# Recognition of acylphosphatase by an antibody Fv

Acylphosphatase is a small enzyme that hydrolyses acyl phosphates. The site considered here spans several β-strands, a neighbouring helix and a loop, and it mixes aromatic side chains with charges of both signs.

Target sequence: MNKRIEAIIHGRVQGVAFRYYTDKQARLLGLCGWVANRPDGTVRVVAEGPEPNLRKFAEWLHQGPPAARVDFVDLNWLDATGEFRDFTIRG

Starting heavy-chain and light-chain variable domains: VH: QVQLVQSGAEVKKPGASVKVSCKAFGYTFTDYVMHWVRQAPGQGLEWVGWIFPKAGFTKYAQKFQGRVTMTRDTSISTAYMELSRLRSDDTAVYYCARDIEDLTRIAFAVWGQGTMVTVSS VL: DIQMTQSPSSVSASVGDRVTIACRASQDISDFLNWYQQRPGKAPQLLIYAADTLQSGVPSRFSGSGSGTDFTLTINSLQPEDFATYYCQQSYNTPFTFGGGTKLEIK

Predicted complex (target, then binder):
Amino acid sequence: MNKRIEAIIHGRVQGVAFRYYTDKQARLLGLCGWVANRPDGTVRVVAEGPEPNLRKFAEWLHQGPPAARVDFVDLNWLDATGEFRDFTIRG
Amino acid sequence: QVQLVQSGAEVKKPGASVKVSCKAFGYTFTDYVMHWVRQAPGQGLEWVGWIFPKAGFTKYAQKFQGRVTMTRDTSISTAYMELSRLRSDDTAVYYCARDIEDLTRIAFAVWGQGTMVTVSS
Amino acid sequence: DIQMTQSPSSVSASVGDRVTIACRASQDISDFLNWYQQRPGKAPQLLIYAADTLQSGVPSRFSGSGSGTDFTLTINSLQPEDFATYYCQQSYNTPFTFGGGTKLEIK
């Protein structure tokens, strides 16, 4: 059953290729959605797909790319909307 | 020993504000989200919001948005919850609670003793 | 908001009995379900998280099961200290809502 997560990643997470690696992880896991930097220094991620793959993706978000320091992930689960056909990097 | 110690009981009039404190012991205060939960007399539990002490980010339940402010002072490992424009139905025991050590999960593993806030007309 | 419904609202039982408490979510919450115990006049205490994982220090007579919308807390061989109110809570999405509670009373 397809699910959705919405996450805000806190820490030293901008300027460390976080969006690039997030896009790579989402594509490897067959997920759709997007990732963006926020003006407050956080990274926001929206992803949809099979729950098992989203769980692996969420685990990776708590780690982040090698140069990142992830302090906290504000993550919420929702029903999938089906609105996405691809994964994209936004702002 | 991990422990949360809250400030004492408060009696307030409608329209006033209250600020409850929660001092953390026995762990790195800035590493864990602190939640606030309330319980009206004889009733169940209601989540109010959380604060992440390291950076001060907060999230509040919609019904409290605009009336609650959560803050912290990392130098004394203390979290605060301030509720304004008090009404009689804000009468409750207010708890602070820390998340479990598994950061991929949300569960309230450590609770303060509670602070009774009574709002009487 | 996700509504959490507990049943029964109260149950009478004797020391040594086996009790089950049900919790139903208004939508699929996977295994993001916690159980708390609250003794009279005390703060709640975490018993179980992730639907079936016992918190450290919790006796093995407590167990949890379920996934999706239907969850169960089971207490085997009730002890005097188990007479309390039990709450389920979803941790799937904010606001993190609780069930209405189940009061376990001595028969």
């Amino acid at each position: 059953m397809n699910k959705r997560i919405e996450a805000i990643i806190h820490g030293r997470v901008q300027g460390v290729a976080f969006r690039y690696y997030t896009d790579k992880q989402a594509r490897l896991l067959g997920l759709c959605g997007w990732v963006a930097n926020r003006p407050d220094g956080t990274v926001r991620v929206v992803a949809e797909g099979p729950e098992p793959n989203l769980r692996k993706f969420a685990e990776w978000l708590h780690q982040g790319p090698p140069a990142a320091r992830v302090d906290f992930v504000d993550l919420n689960w929702l029903d999938a909307t089906g609105e996405f056909r691809d994964f994209t990097i936004r702002g | 020993q991990v422990q949360l110690v809250q400030s004492g009981a408060e009696v307030k009039k409608p329209g006033a504000s209250v600020k409850v404190s929660c001092k953390a012991f026995g762990y790195t205060f800035t590493d864990y989200v602190m939640h606030w939960v309330r319980q009206a007399p004889g009733q169940g539990l209601e989540w109010v919001g959380w604060i992440f002490p390291k950076a001060g980010f907060t999230k509040y339940a919609q019904k409290f948005q605009g009336r609650v402010t959560m803050t912290r002072d990392t130098s004394i490992s203390t979290a605060y919850m301030e509720l304004s424009r008090l009404r009689s139905d804000d009468t409750a025991v207010y708890y602070c609670a820390r998340d479990i050590e598994d950061l991929t999960r949300i569960a309230f593993a450590v609770w303060g003793q509670g602070t009774m806030v009574t709002v009487s007309s | 908001d996700i509504q959490m419904t507990q049943s029964p609202s109260s149950v009478s039982a004797s020391v040594g009995d086996r009790v089950t408490i049900a919790c139903r979510a208004s939508q699929d919450i996977s295994d993001f379900l916690n159980w708390y115990q609250q003794r009279p006049g005390k703060a709640p205490q975490l018993l179980i998280y992730a639907a079936d994982t016992l918190q450290s220090g919790v006796p093995s007579r407590f167990s949890g099961s379920g996934s999706g919308t239907d969850f169960t807390l089971t207490i085997n061989s009730l002890q005097p200290e188990d007479f309390a109110t039990y709450y389920c809570q979803q941790s799937y999405n904010t606001p993190f809502t609780f069930g209405g509670g189940t009061k376990l009373e001595i028969k």

Residues are numbered sequentially along each chain, not by an antibody numbering scheme. All structures and binding outcomes here are computed predictions, not measurements.

In the starting complex, heavy-chain Val33, Trp50 and Phe52 surround target Phe72, while heavy-chain Lys54 and Lys59 form salt bridges with target Asp71 and Asp74, respectively. CDR-H3 lies against the helix. The light chain meets both the strand around target Trp77 and the helix at target Glu51 and Arg55.

## 1. Heavy-chain V33L and T104F

Together, V33L and T104F yield a binder predicted to grip the target far less firmly than the starting design. Originally, Val33 in CDR-H1 rests on target Phe72, and Thr104 in CDR-H3 on target His62. Both replacements are bulkier and may crowd the interface, but the mutant cannot be placed reliably, and neither mutation can be singled out. Both are discarded.

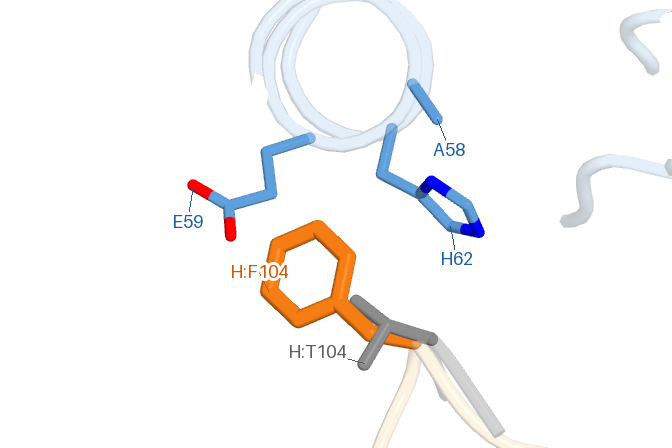
Heavy-chain T104F beside target Ala58, Glu59 and His62, with the old side chain gray, the new one orange and target residues blue. The close-ups each come from a single predicted structure, whose polar contacts are dashed; the text follows the consensus of the predictions, so the two can differ.

## 2. Heavy-chain L103K

In silico, the L103K mutant's affinity improves over the starting design. This CDR-H3 residue hydrogen-bonds to target His62 through its backbone, so the bond survives the exchange. Elsewhere, light-chain Tyr92 loses its packing against target Leu78. These contacts do not explain the gain, though lysine may suit a partly exposed position better than leucine. The mutant becomes the best design so far.

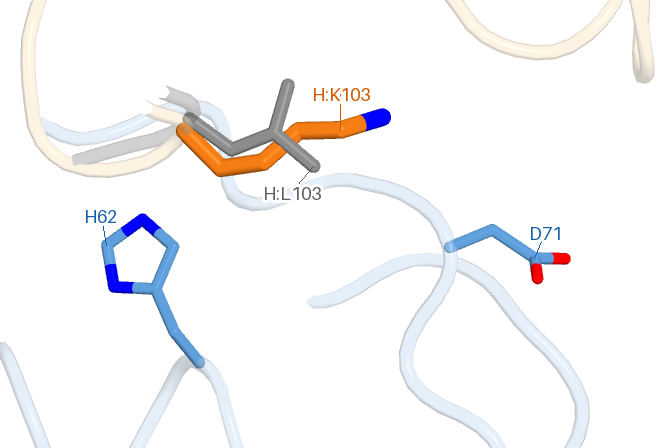
Heavy-chain L103K with target His62 and Asp71.

## 3. Heavy-chain F57L and light-chain D31Y

With F57L and D31Y, predicted affinity is far lower than for the best design so far. Phe57 in CDR-H2 had covered target His10, Asp40 and Thr42, and Asp31 in CDR-L1 had formed a salt bridge with target Arg55. No dependable complex emerges. Losing the broad ring, the complementary charge or both could be responsible, and neither mutation is kept.

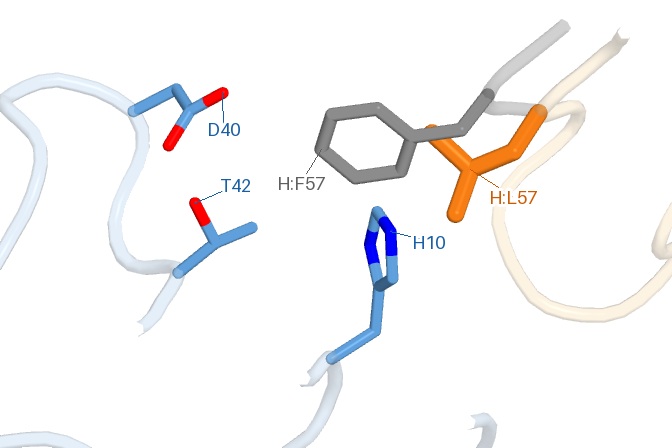
Heavy-chain F57L with target His10, Asp40 and Thr42.

## 4. Heavy-chain V33Y

Relative to the best design so far, V33Y is predicted to strongly disfavor complex formation. Valine shares target Phe72 with two aromatic heavy-chain neighbours, whereas the tyrosine mutant finds no well-defined binding position. There is probably little room for another ring, a reading also consistent with the earlier mutant containing V33L. Valine stays.

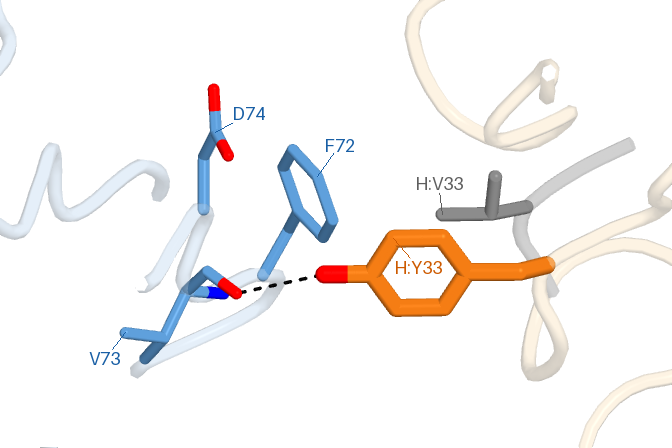
Heavy-chain V33Y with target Phe72, Val73 and Asp74.

## 5. Light-chain S30E and D31W

Combining S30E and D31W yields a binder expected to hold the target far less firmly than the best design so far. In CDR-L1, Ser30 had hydrogen-bonded to target Glu51 and Arg55, and Asp31 had paired with that same arginine. Glutamate may repel target Glu51, and tryptophan cannot form a salt bridge. Both explanations are inferences, since the mutant's placement is uncertain. The pair is dropped.

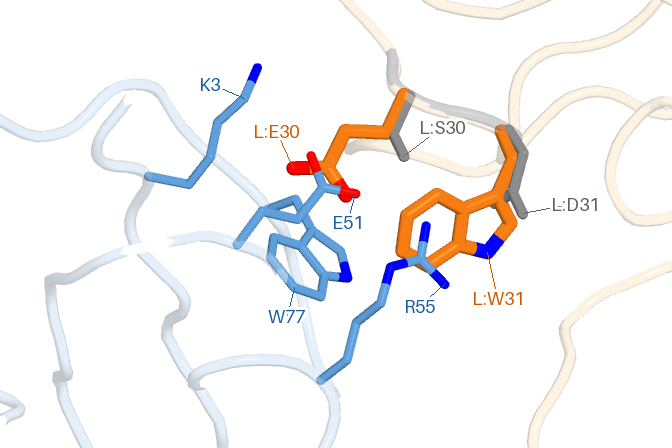
Light-chain S30E and D31W, superimposed on the earlier design's pose, with target Lys3, Glu51, Arg55 and Trp77.

## 6. Heavy-chain F57Y and light-chain Y92F

The computed affinity of the F57Y and Y92F mutant declines sharply relative to the best design so far. One mutation adds a hydroxyl to the ring facing target His10, Asp40 and Thr42. The other removes one from the CDR-L3 residue that lies against target Trp77 and pairs with its backbone. Phenylalanine could in principle keep both interactions, and without a trustworthy structure the cause remains unresolved. Neither mutation is retained.

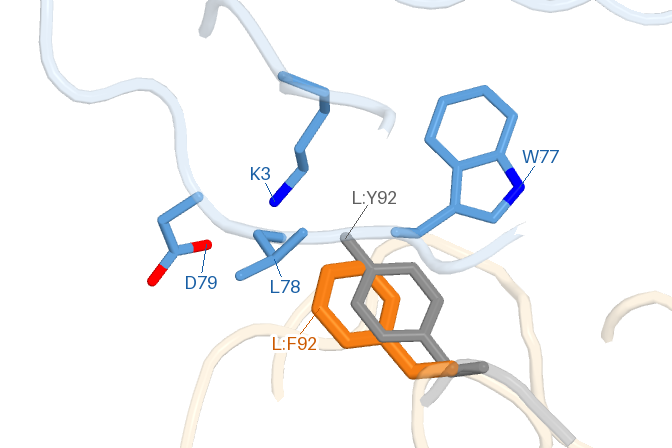
Light-chain Y92F with target Lys3, Trp77, Leu78 and Asp79.

## 7. Heavy-chain F57L and light-chain D31G

For F57L with D31G, modelled affinity is much lower than for the best design so far. Leucine still reaches target His10 but gives up Asp40 and Thr42, and glycine only grazes target Arg55, with no salt bridge. Light-chain Asp28 gains packing against target Lys3, but light-chain Tyr92 and Thr94 lose their backbone hydrogen bonds to target Trp77 and Asn76. The disturbance thus appears to spread to CDR-L3, from either mutation or both, and the pair is set aside.

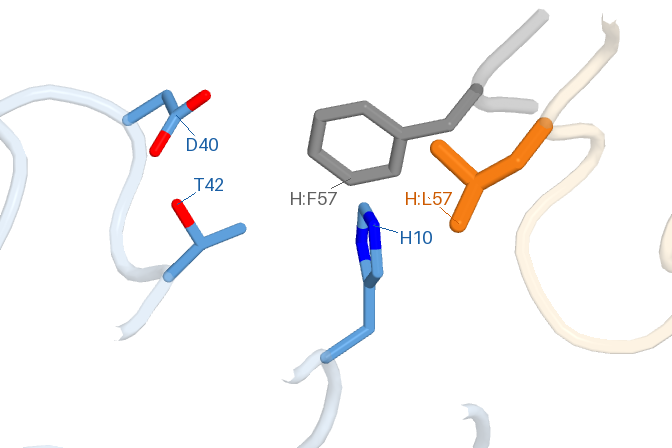
Heavy-chain F57L beside target His10, Asp40 and Thr42.

## 8. Heavy-chain I106T

Relative to the best design so far, I106T is predicted to favor complex formation. Neither isoleucine nor threonine makes a persistent target contact at this CDR-H3 position, so the interface offers no direct explanation. The smaller, more polar side chain may influence how the loop settles. I106T joins L103K in the best design so far.

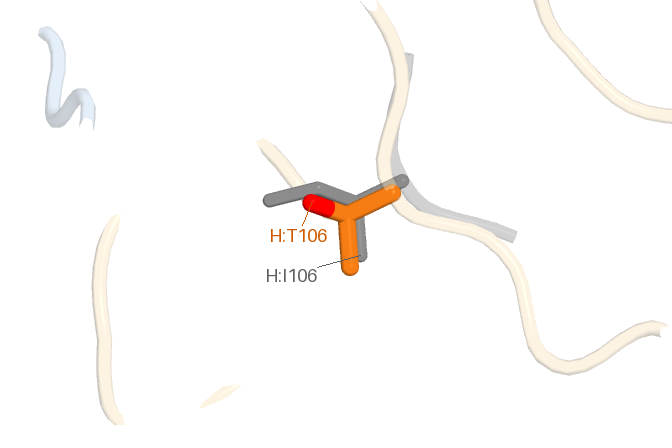
Heavy-chain I106T, with no target residue near enough to be drawn.

## 9. Heavy-chain F57R

F57R yields a binder predicted to grip the target about as firmly as the best design so far. Arginine keeps the packing against target His10 and Asp40 and loses that against Thr42. It adds a salt bridge to target Asp40 and a hydrogen bond to its backbone, while light-chain Phe32 gains contact with target Arg55. The new polar bonds may simply offset the lost ring and the cost of desolvating a charge. Phenylalanine is retained.

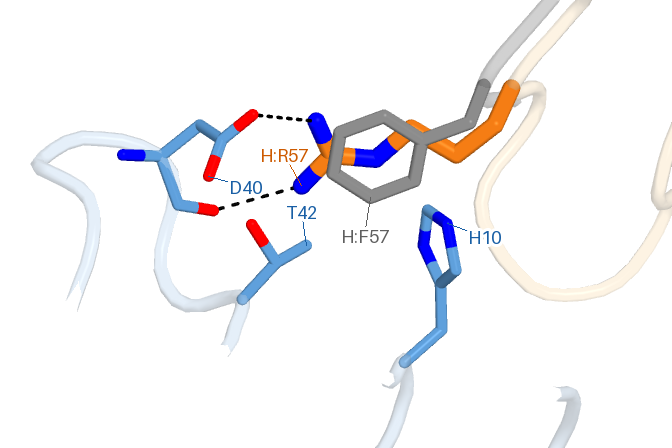
Heavy-chain F57R with target His10, Asp40 and Thr42.

## 10. Heavy-chain K54E

In silico, the K54E mutant's affinity falls far below that of the best design so far. Lys54 in CDR-H2 lies against target Asp71 and forms a salt bridge with it, despite the nearby positive charge of target Arg69. With glutamate, no reliable arrangement is found. Charge reversal probably turns the attraction to Asp71 into repulsion, outweighing any benefit near Arg69. Lysine stays.

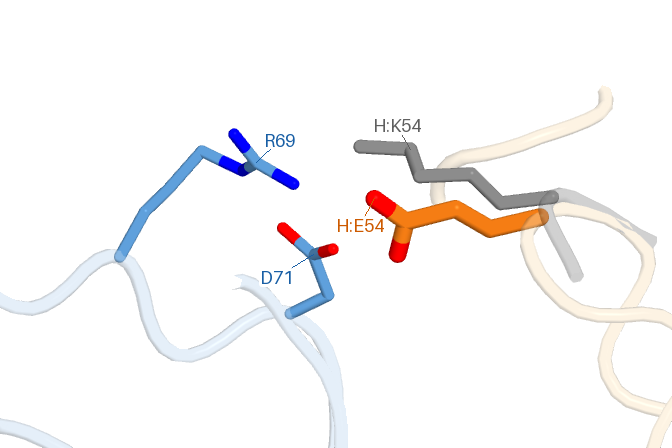
Heavy-chain K54E, superimposed on the earlier design's pose, with target Arg69 and Asp71.

## 11. Heavy-chain K54R and D99E

With K54R and D99E, predicted affinity is far lower than for the best design so far. Arginine reproduces lysine's packing and salt bridge with target Asp71, as well as its proximity to target Arg69. Position 99 in CDR-H3 has no lasting target contact in either form. Light-chain Thr94 loses a hydrogen bond to target Asn76, which hardly accounts for so large a decline. Conserving charge is evidently not enough at one or both positions, and both mutations are discarded.

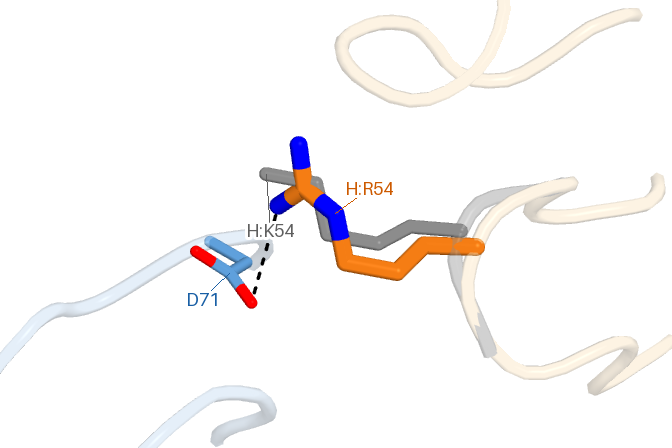
Heavy-chain K54R with target Asp71.

## 12. Heavy-chain T104R and R105Y

Relative to the best design so far, T104R with R105Y is predicted to favor complex formation. Heavy-chain Thr104 had touched target His62, whereas Arg104 lies against target Glu59. Heavy-chain Arg105 had stood close to the like charge of target Arg55, whereas Tyr105 hydrogen-bonds to it. Moving the positive charge one position along CDR-H3 plausibly gives a better match to the helix.

Packing also appears between heavy-chain Lys103 and target His62, light-chain Phe32 and target Arg55, and light-chain Tyr92 and target Leu78. Light-chain Thr94 loses one hydrogen bond to target Asn76 but keeps its backbone bond. Both mutations are carried forward.

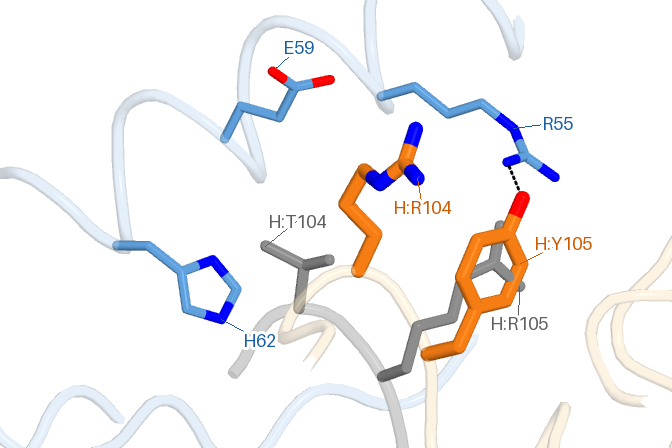
Heavy-chain T104R and R105Y with target Arg55, Glu59 and His62.

## 13. Light-chain D31W

D31W alone yields a binder expected to grip the target far less firmly than the best design so far. Tryptophan lies against target Arg55 in place of the salt bridge, and that arginine loses its hydrogen bond with light-chain Ser30 and its packing with light-chain Phe32. Heavy-chain Lys103 also loses packing against target His62. A new salt bridge between heavy-chain Arg104 and target Glu59 does not compensate. The aspartate appears to organize the contacts around target Arg55, and it is kept.

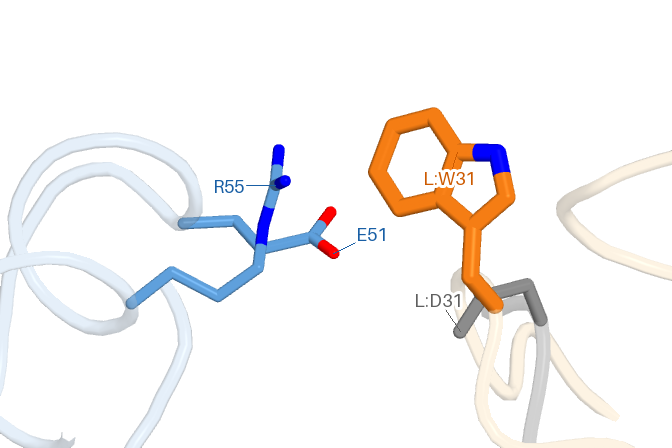
Light-chain D31W with target Glu51 and Arg55.

## 14. Heavy-chain Y105F

The Y105F mutant's computed affinity declines relative to the best design so far. Removing the hydroxyl abolishes the hydrogen bond to target Arg55 and leaves the ring without a stable partner. Packing also lapses between heavy-chain Lys103 and target His62, and between light-chain Tyr92 and target Leu78. Tyrosine therefore seems to offer more than relief from charge repulsion, perhaps by anchoring the loop. It stays.

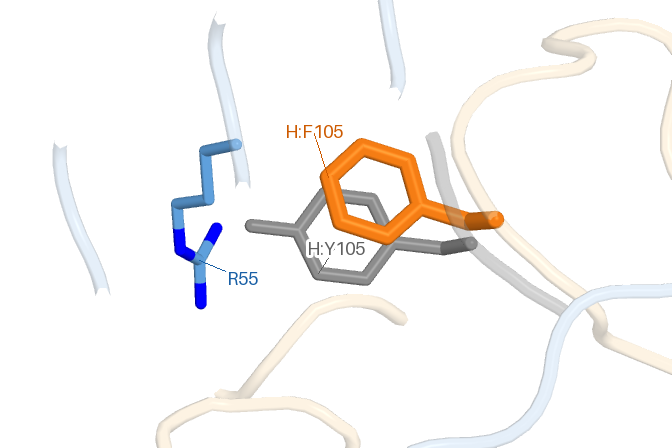
Heavy-chain Y105F with target Arg55.

## 15. Heavy-chain R104T

For the reversion R104T, predicted affinity is lower than for the best design so far. Threonine gives up the contact with target Glu59 and only brushes target His62. Again, heavy-chain Lys103 and light-chain Tyr92 lose their packing against target His62 and Leu78. Because heavy-chain Tyr105 is unchanged, the comparison isolates a contribution from arginine, plausibly its long reach toward an acidic residue. Arginine is retained.

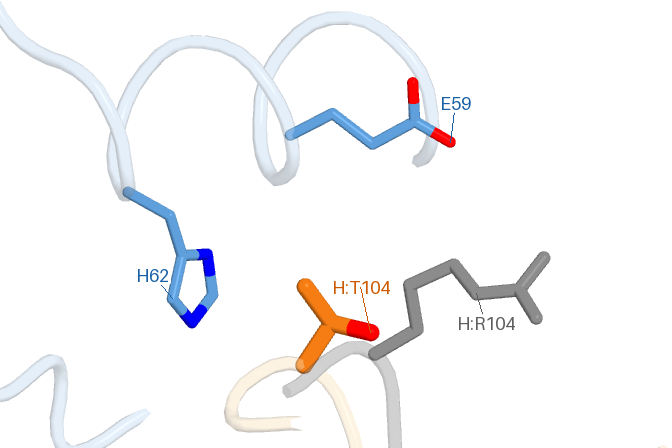
Heavy-chain R104T with target Glu59 and His62.

## The resulting design and the target's preferences

The best design overall is mutant 12, carrying heavy-chain L103K, T104R, R105Y and I106T, all in CDR-H3. It is predicted to bind far better than the starting design, and its interface is modelled with confidence.

Final sequences: VH: QVQLVQSGAEVKKPGASVKVSCKAFGYTFTDYVMHWVRQAPGQGLEWVGWIFPKAGFTKYAQKFQGRVTMTRDTSISTAYMELSRLRSDDTAVYYCARDIEDKRYTAFAVWGQGTMVTVSS VL: DIQMTQSPSSVSASVGDRVTIACRASQDISDFLNWYQQRPGKAPQLLIYAADTLQSGVPSRFSGSGSGTDFTLTINSLQPEDFATYYCQQSYNTPFTFGGGTKLEIK

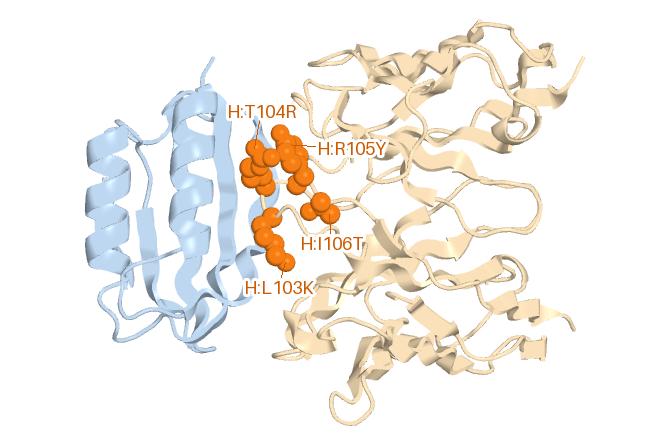
The whole final complex, with the target pale blue, the binder pale orange and side chains that differ from the start shown as orange spheres.

Along the strands, the predictions favor preserving the original fit. Target Phe72 is met by compact heavy-chain Val33 and aromatic Trp50 and Phe52, and target Asp71 and Asp74 by heavy-chain Lys54 and Lys59. Of these binder positions, only 33 and 54 are tested. Heavy-chain position 57 accepts phenylalanine or arginine, both of which reach target His10 and Asp40. Light-chain Tyr92 and Thr94 supply backbone hydrogen bonds to target Trp77 and Asn76.

At the helix, the predictions favor surrounding target Arg55 with a carboxylate from light-chain Asp31 and hydrogen-bonding partners in light-chain Ser30 and heavy-chain Tyr105. In the heavy chain they also prefer Arg104 beside target Glu59 and, for less clear reasons, Lys103 and Thr106. They argue against a large ring at heavy-chain position 33, a negative charge at heavy-chain position 54, and exchanging the polar partners of target Arg55 for aromatic bulk alone.